Student: What are the two sequences we start from?

Tutor: The target is an Fe-S oxidoreductase from Desulfitibacter, possibly one domain of it: MELTLIDYQEIYELLNPGPLDTKDCGTLCKAACCQTYNQDMGMYLMPGEEKMFNSEDMDWLSWETHNPQNYDFPGSWLQPVYYAKCLKPCPREKRPIQCRTFPLTPHITKDGNLILIWETLKLPYTCPLIEKKSSLNSNYVEGLQKAWSKLIKNSLIKDLINWDSRQREKEKLTLSPYL
The binder is a 68-residue minibinder, and its starting sequence is: MTKKEKYEKLLREQAIKVIKELKEEGKTDEEIYHVLKRVARFFGKKHGVPPPKNDKEFKFLRELIKKV

Folding the sequences together gives this model.
Amino acid sequence: MELTLIDYQEIYELLNPGPLDTKDCGTLCKAACCQTYNQDMGMYLMPGEEKMFNSEDMDWLSWETHNPQNYDFPGSWLQPVYYAKCLKPCPREKRPIQCRTFPLTPHITKDGNLILIWETLKLPYTCPLIEKKSSLNSNYVEGLQKAWSKLIKNSLIKDLINWDSRQREKEKLTLSPYL
Amino acid sequence: MTKKEKYEKLLREQAIKVIKELKEEGKTDEEIYHVLKRVARFFGKKHGVPPPKNDKEFKFLRELIKKV
């Protein structure tokens, strides 16, 4: 299923809650996961997600297109992908889906079930929420489940999450589902 | 420093930390290798740099695991 602008607007609404009920979790770690503008780092947008941004966003957001065959994407990804960098702190209502999802990440089991797990990637910064397995905002968790259930109806996104899930399984690390 | 050189420097620094951590946890070299491949691929995405594509190109990770 191809995701429309309206679909992405709904997804962004579902993903508006942050992982903590009463405060921005960035206050705990000086927004370590959002420090991409200091390190010349970016992220790849989901197929069609670029529709959520316009010329007014270009004072804080830059992007370029890349050939997905040269990067860690499934073979089904043939169209150019948007590599987006934040030039300065982004407006919270404009955060890309990947930024709204952390510290959880979607995982598709071999049985085909979508679950949310704590991010297992060995990152160069420490997220206090992951370190302590903190209790998370129920609206954030519920929003993630709904948003990712909708996202994986797109075959490219489903392939990406399956690809990530199969690679994660090769590490033999214990997965920590969020329940 | 080029984008690729920055990626390689940061990846090496993180890989050393991860190797030490996982060896202390009793992980095998093969288990560590798979963890590091995923880190390398993720860092490639974060830096917009094409990561190694196969085990042959990832050989440097196996060398690093032996060295650390």

Student: Where do they meet, and how solid is that picture?

Tutor: Everything here about structure and binding is computed, not observed in an experiment. In the model, the binder's two helices and the loop after them cover a patch built from several target segments. Met41 to Tyr44 and Tyr71 to Phe73 form one side. Glu119 to Pro124 form another, beside a stretch running from Gln167 to Leu173. The patch mixes greasy side chains, such as Leu121, Leu123 and Phe73, with charged ones: Asp72, Glu119 and Glu171 are acidic, while Lys122, Lys170 and Lys172 are basic.

Student: Begin with helix 1 of the binder. What does the swap Q14S do?

Tutor: It ranks far lower than the starting design, which stays the running best. The binder's Gln14 hydrogen-bonds through its side chain to the backbone of the target's Lys122 and Leu123, and rests against Pro124. Ser14 keeps only a faint touch on Pro124. Serine is also polar, but it is shorter, so it probably can't reach what glutamine reaches.

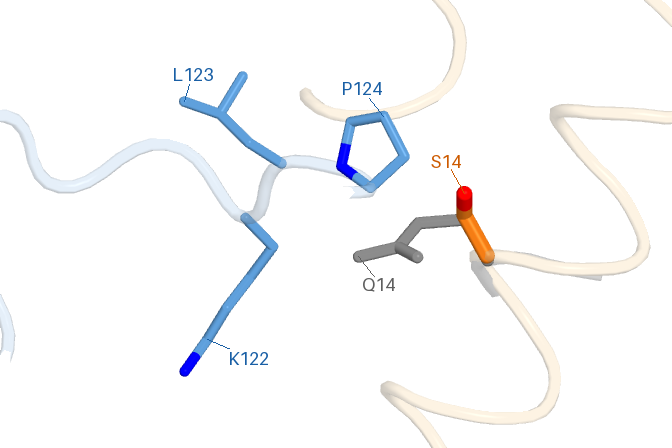
Q14S on the binder, with the old side chain in gray, the new one in orange and the target's Lys122, Leu123 and Pro124 in blue. The close-ups each come from a single predicted structure, whose polar contacts are dashed; a bond that most other predictions lack is treated as absent in the text.

Student: Next, E21A/F43A, one swap on each helix. What should I expect from removing both side chains?

Tutor: Predicted affinity is far lower, and neither swap is kept. Before, the binder's Glu21 forms a salt bridge with the target's Lys122, and Phe43 sits against Pro124. Afterwards the model no longer places the binder with any confidence, so there are no new contacts to trust. Losing a charge and an aromatic ring together plausibly hurts, but this design can't say which loss matters more.

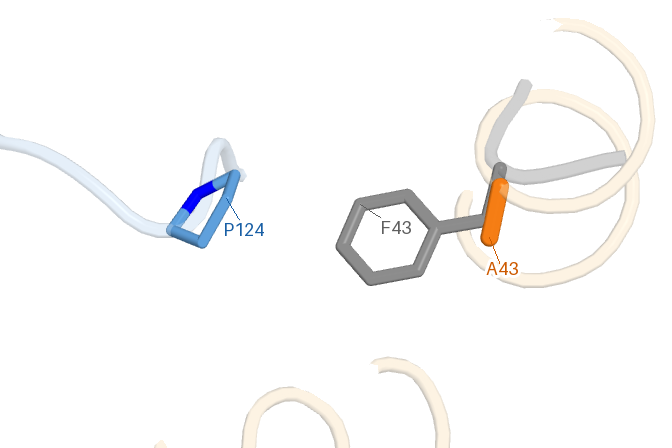
The F43A position of the E21A/F43A design, with the target's Pro124.

Student: Now L10M/H47M, two methionines at once. Where do they point?

Tutor: Both point at the target's Met41, and the design ranks higher, so it becomes the running best. Leu10, on helix 1, has no steady contact before the swap, whereas Met10 reaches Met41. On helix 2, His47 already touches Met41, and Met47 still does. More nonpolar contact around Met41 may be what helps, though the two swaps come together and the credit can't be divided.

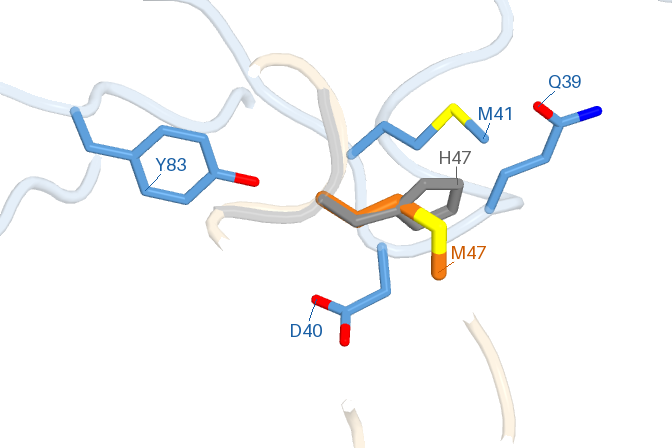
The H47M position of the L10M/H47M design, with the target's Gln39, Asp40, Met41 and Tyr83.

Student: Onto that design goes V39I, in helix 2. Can one extra carbon matter?

Tutor: Here it does: the design ranks higher and is carried forward. Val39 only grazes the target's Lys122, while Ile39 makes proper contact with it. The likely reason is size, since the longer side chain can cover more of the lysine's carbon chain.

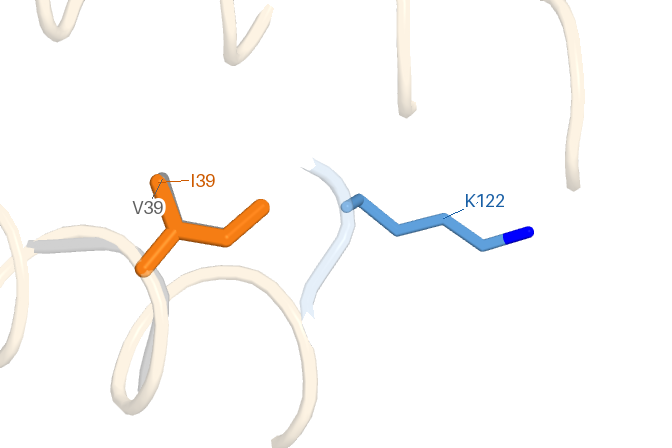
V39I on the binder, with the target's Lys122.

Student: What about R41N, also in helix 2? Arginine next to an aspartate sounds useful.

Tutor: Yet predicted affinity is higher with asparagine, and this becomes the running best. Arg41 lies against the target's Asp72 and hydrogen-bonds to Gln167. Asn41 keeps the Asp72 contact and gives up the one to Gln167. On contacts alone that looks like a loss, so they don't explain the gain.

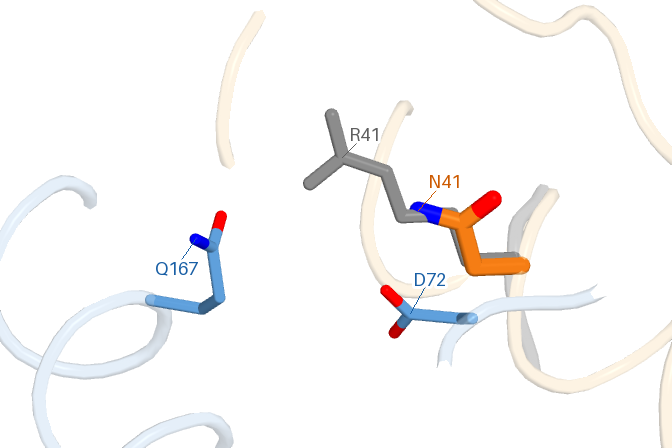
R41N on the binder, with the target's Asp72 and Gln167.

Student: Then the same position again, N41E. How does an acid fare there?

Tutor: It ranks lower, so Asn41 stays. Glu41 still touches the target's Asp72, but now two negative charges sit close together. Their repulsion is a reasonable explanation, even though Val35 nearby picks up a contact with Leu173.

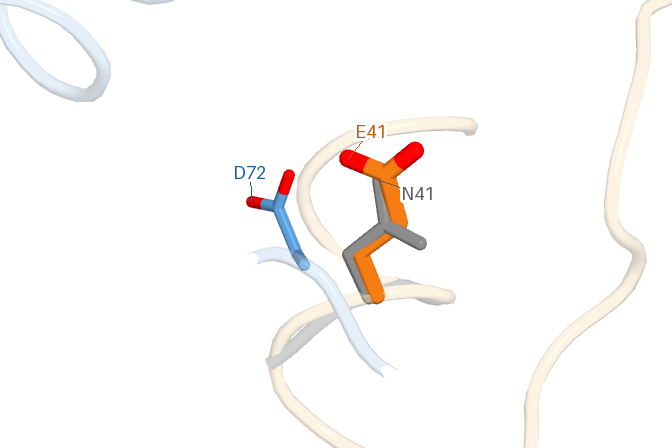
N41E on the binder, with the target's Asp72.

Student: Try K27R/P50L, which changes two loop positions. What happens?

Tutor: The pair ranks lower than the running best and is dropped. Lys27 barely meets the target's Lys172 and Leu173, while Arg27 hydrogen-bonds to the backbone of Lys172 and rests on Leu173. Pro50 touches Asn70 and Tyr71, and so does Leu50. The listed contacts look no poorer than before, so they don't account for the drop, and nothing shows which swap is to blame.

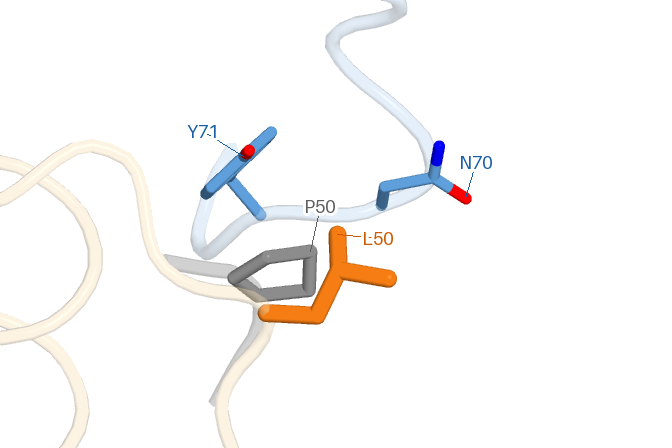
The P50L position of the K27R/P50L design, with the target's Asn70 and Tyr71.

Student: K45R keeps the positive charge in helix 2. Does it matter which basic residue sits there?

Tutor: It seems to, because predicted affinity is lower with arginine and Lys45 is retained. Lys45 lies along the target's Tyr44, Asp72 and Phe73, and its side chain hydrogen-bonds to the backbone of Asp72. Arg45 keeps that bond and adds salt bridges to Asp72 and Asp164, but it loses the contact with Phe73. Elsewhere, Gly48 loses a backbone hydrogen bond to Tyr83. The extra salt bridges apparently don't make up for what is lost.

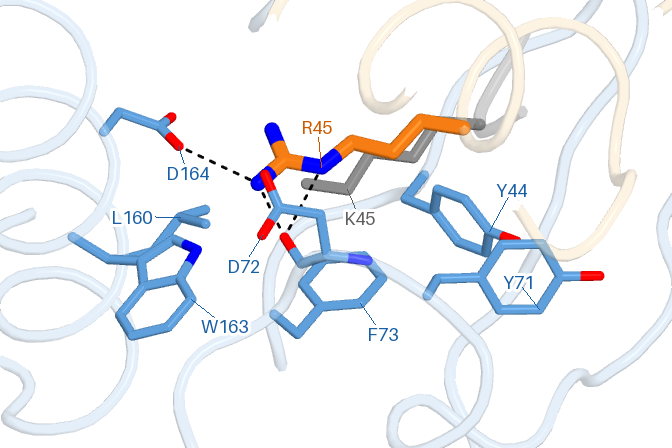
K45R on the binder, with the target's Tyr44, Tyr71, Asp72, Phe73, Leu160, Trp163 and Asp164.

Student: And the same exchange next door, K46R?

Tutor: This one ranks about level with the running best, which is left unchanged. Lys46 forms backbone hydrogen bonds with the target's Gly42 and Tyr83, and its side chain bonds to the backbone of Gly42. Arg46 repeats all of them. Two long, positively charged side chains seem interchangeable here.

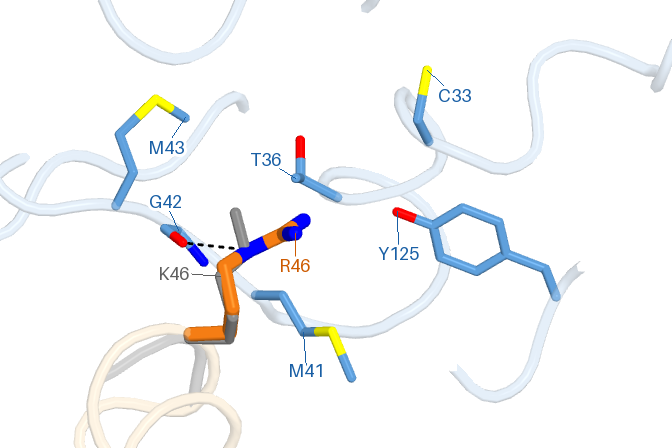
K46R on the binder, with the target's Cys33, Thr36, Met41, Gly42, Met43 and Tyr125.

Student: F42E puts an acid where helix 2 has an aromatic ring. How does that turn out?

Tutor: There is no real change in rank, and Phe42 stays. Phe42 sits on the target's Leu121 and Leu123. Glu42 keeps only Leu121 and comes near the acidic Asp72 and Asp164. That ought to cost something, but Arg38 gains a hydrogen bond to the backbone of Thr120, which may offset it.

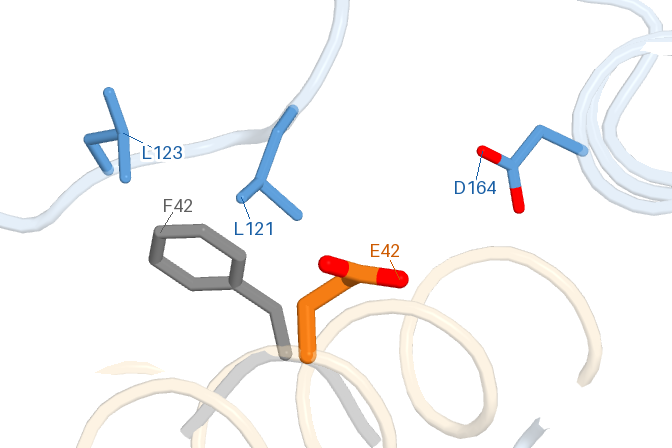
F42E on the binder, with the target's Leu121, Leu123 and Asp164.

Student: Consider E31Q, at the start of helix 2. What does trading the acid for its amide do?

Tutor: The design ranks higher and becomes the running best. Glu31 rests against the target's Lys172. Gln31 instead hydrogen-bonds through its side chain to the backbone of Glu171 and Lys172. Those new bonds are the likely source of the gain; the neutral amide also puts no negative charge beside Glu171.

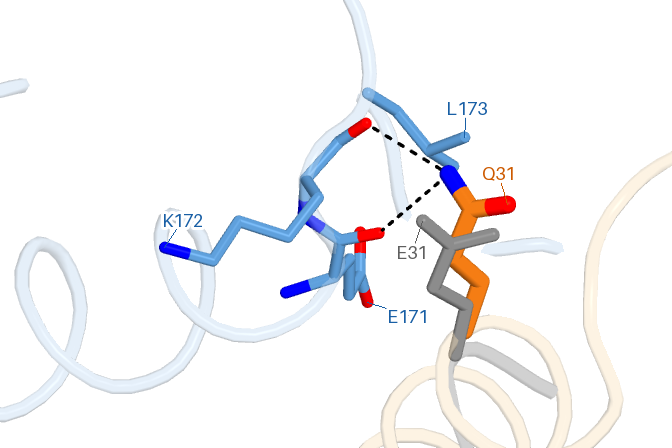
E31Q on the binder, with the target's Glu171, Lys172 and Leu173.

Student: G44F gives helix 2 a large ring in place of a glycine. Does the ring find a partner?

Tutor: No, and predicted affinity is far lower, so Gly44 remains. Gly44 only brushes the target's Tyr71, and Phe44 has no steady contact at all. The contacts gained elsewhere, by Lys3 and Met47, don't rescue the design. Perhaps the site has no room for such a bulky side chain, but the contacts can't confirm it.

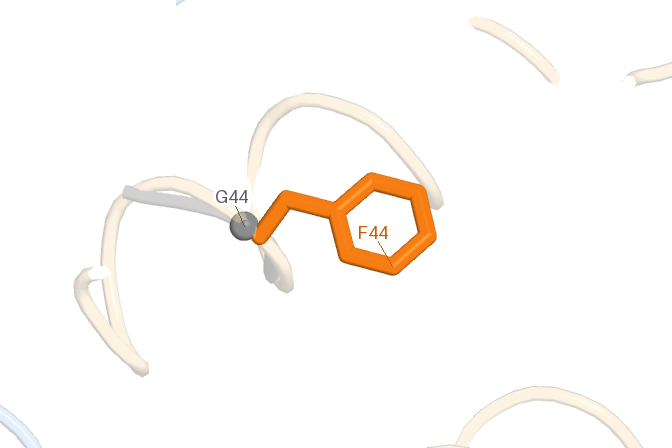
G44F on the binder, with no target residue close enough to be drawn.

Student: Back to position 21, this time alone: E21Q. Is the salt bridge important?

Tutor: Apparently not very, since the design ranks about the same, and the running best keeps Glu21. Glu21 pairs with the target's Lys122, whereas the uncharged Gln21 barely meets it. This hints that losing Phe43 did much of the harm in E21A/F43A, though glutamine is not alanine, so the question stays open.

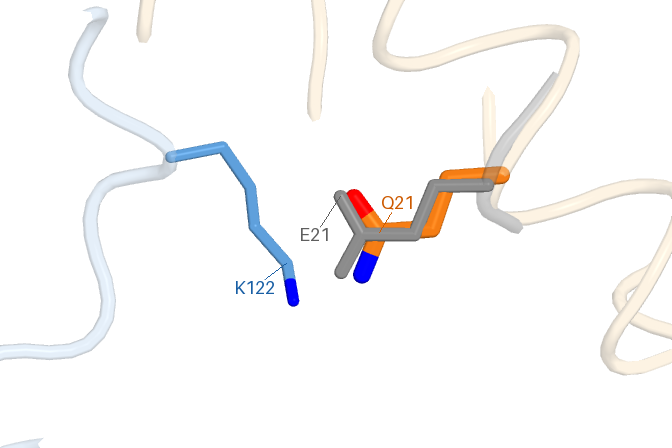
E21Q on the binder, with the target's Lys122.

Student: R38L replaces a charged residue in the middle of helix 2 with a greasy one. What follows?

Tutor: Predicted affinity is far lower, and Arg38 is kept. Arg38 forms salt bridges with the target's Glu119 and Glu171, hydrogen-bonds to Thr120, and lies against Leu121 and Gln167. Leu38 touches only Glu171 and Leu173. A leucine can't pair with acids or form hydrogen bonds through its side chain, which probably explains most of the fall.

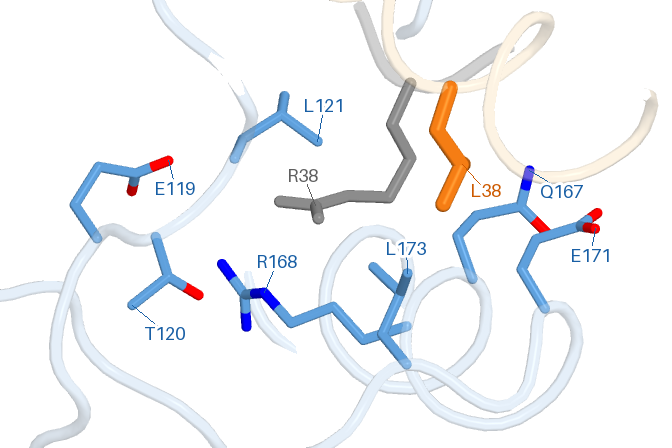
R38L on the binder, with the target's Glu119, Thr120, Leu121, Gln167, Arg168, Glu171 and Leu173.

Student: Position 45 again, with K45P. What does proline do inside a helix?

Tutor: The design ranks far lower and is set aside. Pro45 touches the target's Tyr44, Tyr71 and Tyr83, but the contacts with Asp72 and Phe73 are gone. Met10 and Arg38 lose contacts too. Proline tends to disrupt helices, so the damage may well spread beyond its own side chain.

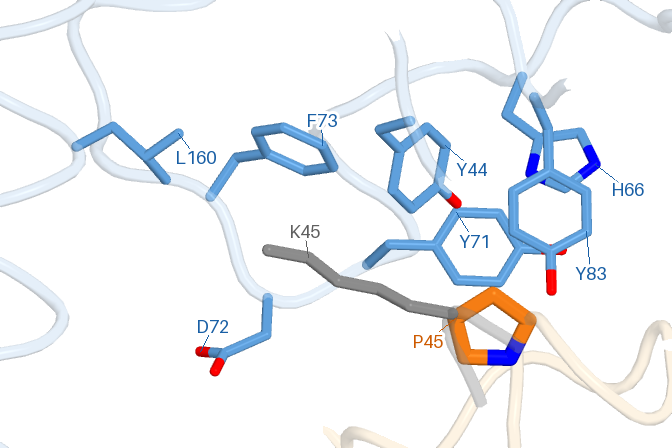
K45P on the binder, with the target's Tyr44, His66, Tyr71, Asp72, Phe73, Tyr83 and Leu160.

Student: And K45V, which is greasy but compatible with a helix?

Tutor: It ranks lower as well, so Lys45 holds its place. Val45 rests on the target's Tyr44 and Tyr71 but gives up Asp72 and Phe73, and Gly48 again loses its bond to Tyr83. A short, uncharged side chain probably can't replace lysine's reach and charge beside Asp72.

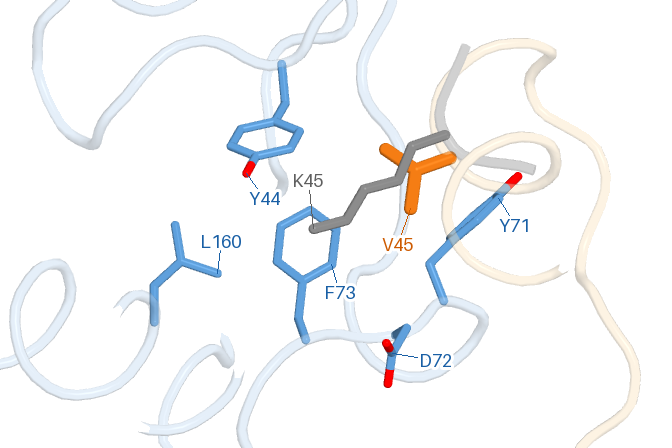
K45V on the binder, with the target's Tyr44, Tyr71, Asp72, Phe73 and Leu160.

Student: So which design is the overall best?

Tutor: It is the one carrying L10M/H47M, V39I, R41N and E31Q, and it ranks far higher than the starting design. Its sequence is: MTKKEKYEKMLREQAIKVIKELKEEGKTDEQIYHVLKRIANFFGKKMGVPPPKNDKEFKFLRELIKKV

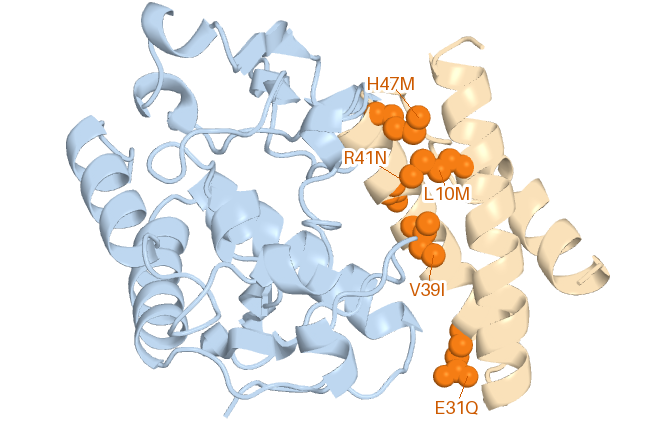
The whole final complex, with the target in pale blue, the binder in pale orange and the side chains that differ from the start as orange spheres.

Student: What does this target want from a binder?

Tutor: The predictions favor a few well-matched positions. Position 14 wants a side chain long enough to hydrogen-bond to the backbone at Lys122 and Leu123, as glutamine does and serine doesn't. Position 38 wants arginine rather than leucine, facing Glu119, Thr120 and Glu171. Position 45 wants lysine: arginine, valine and proline all rank lower, and all lose Phe73.

Smaller gains come from isoleucine at 39, against Lys122, and glutamine at 31, bonding to the backbone of Glu171 and Lys172. Methionines at 10 and 47, near Met41, help as a pair. At 41, asparagine ranks above both arginine and glutamate, and only the glutamate result has a ready explanation, its charge beside Asp72.

Some positions are forgiving: 46 accepts lysine or arginine, 21 glutamate or glutamine, and 42 even phenylalanine or glutamate. Phe43 is probably worth keeping, though it was only removed together with Glu21. What to avoid is a bulky ring at 44, proline at 45 and an acid at 41. K27R/P50L is also best left out as a pair, with the cause unknown.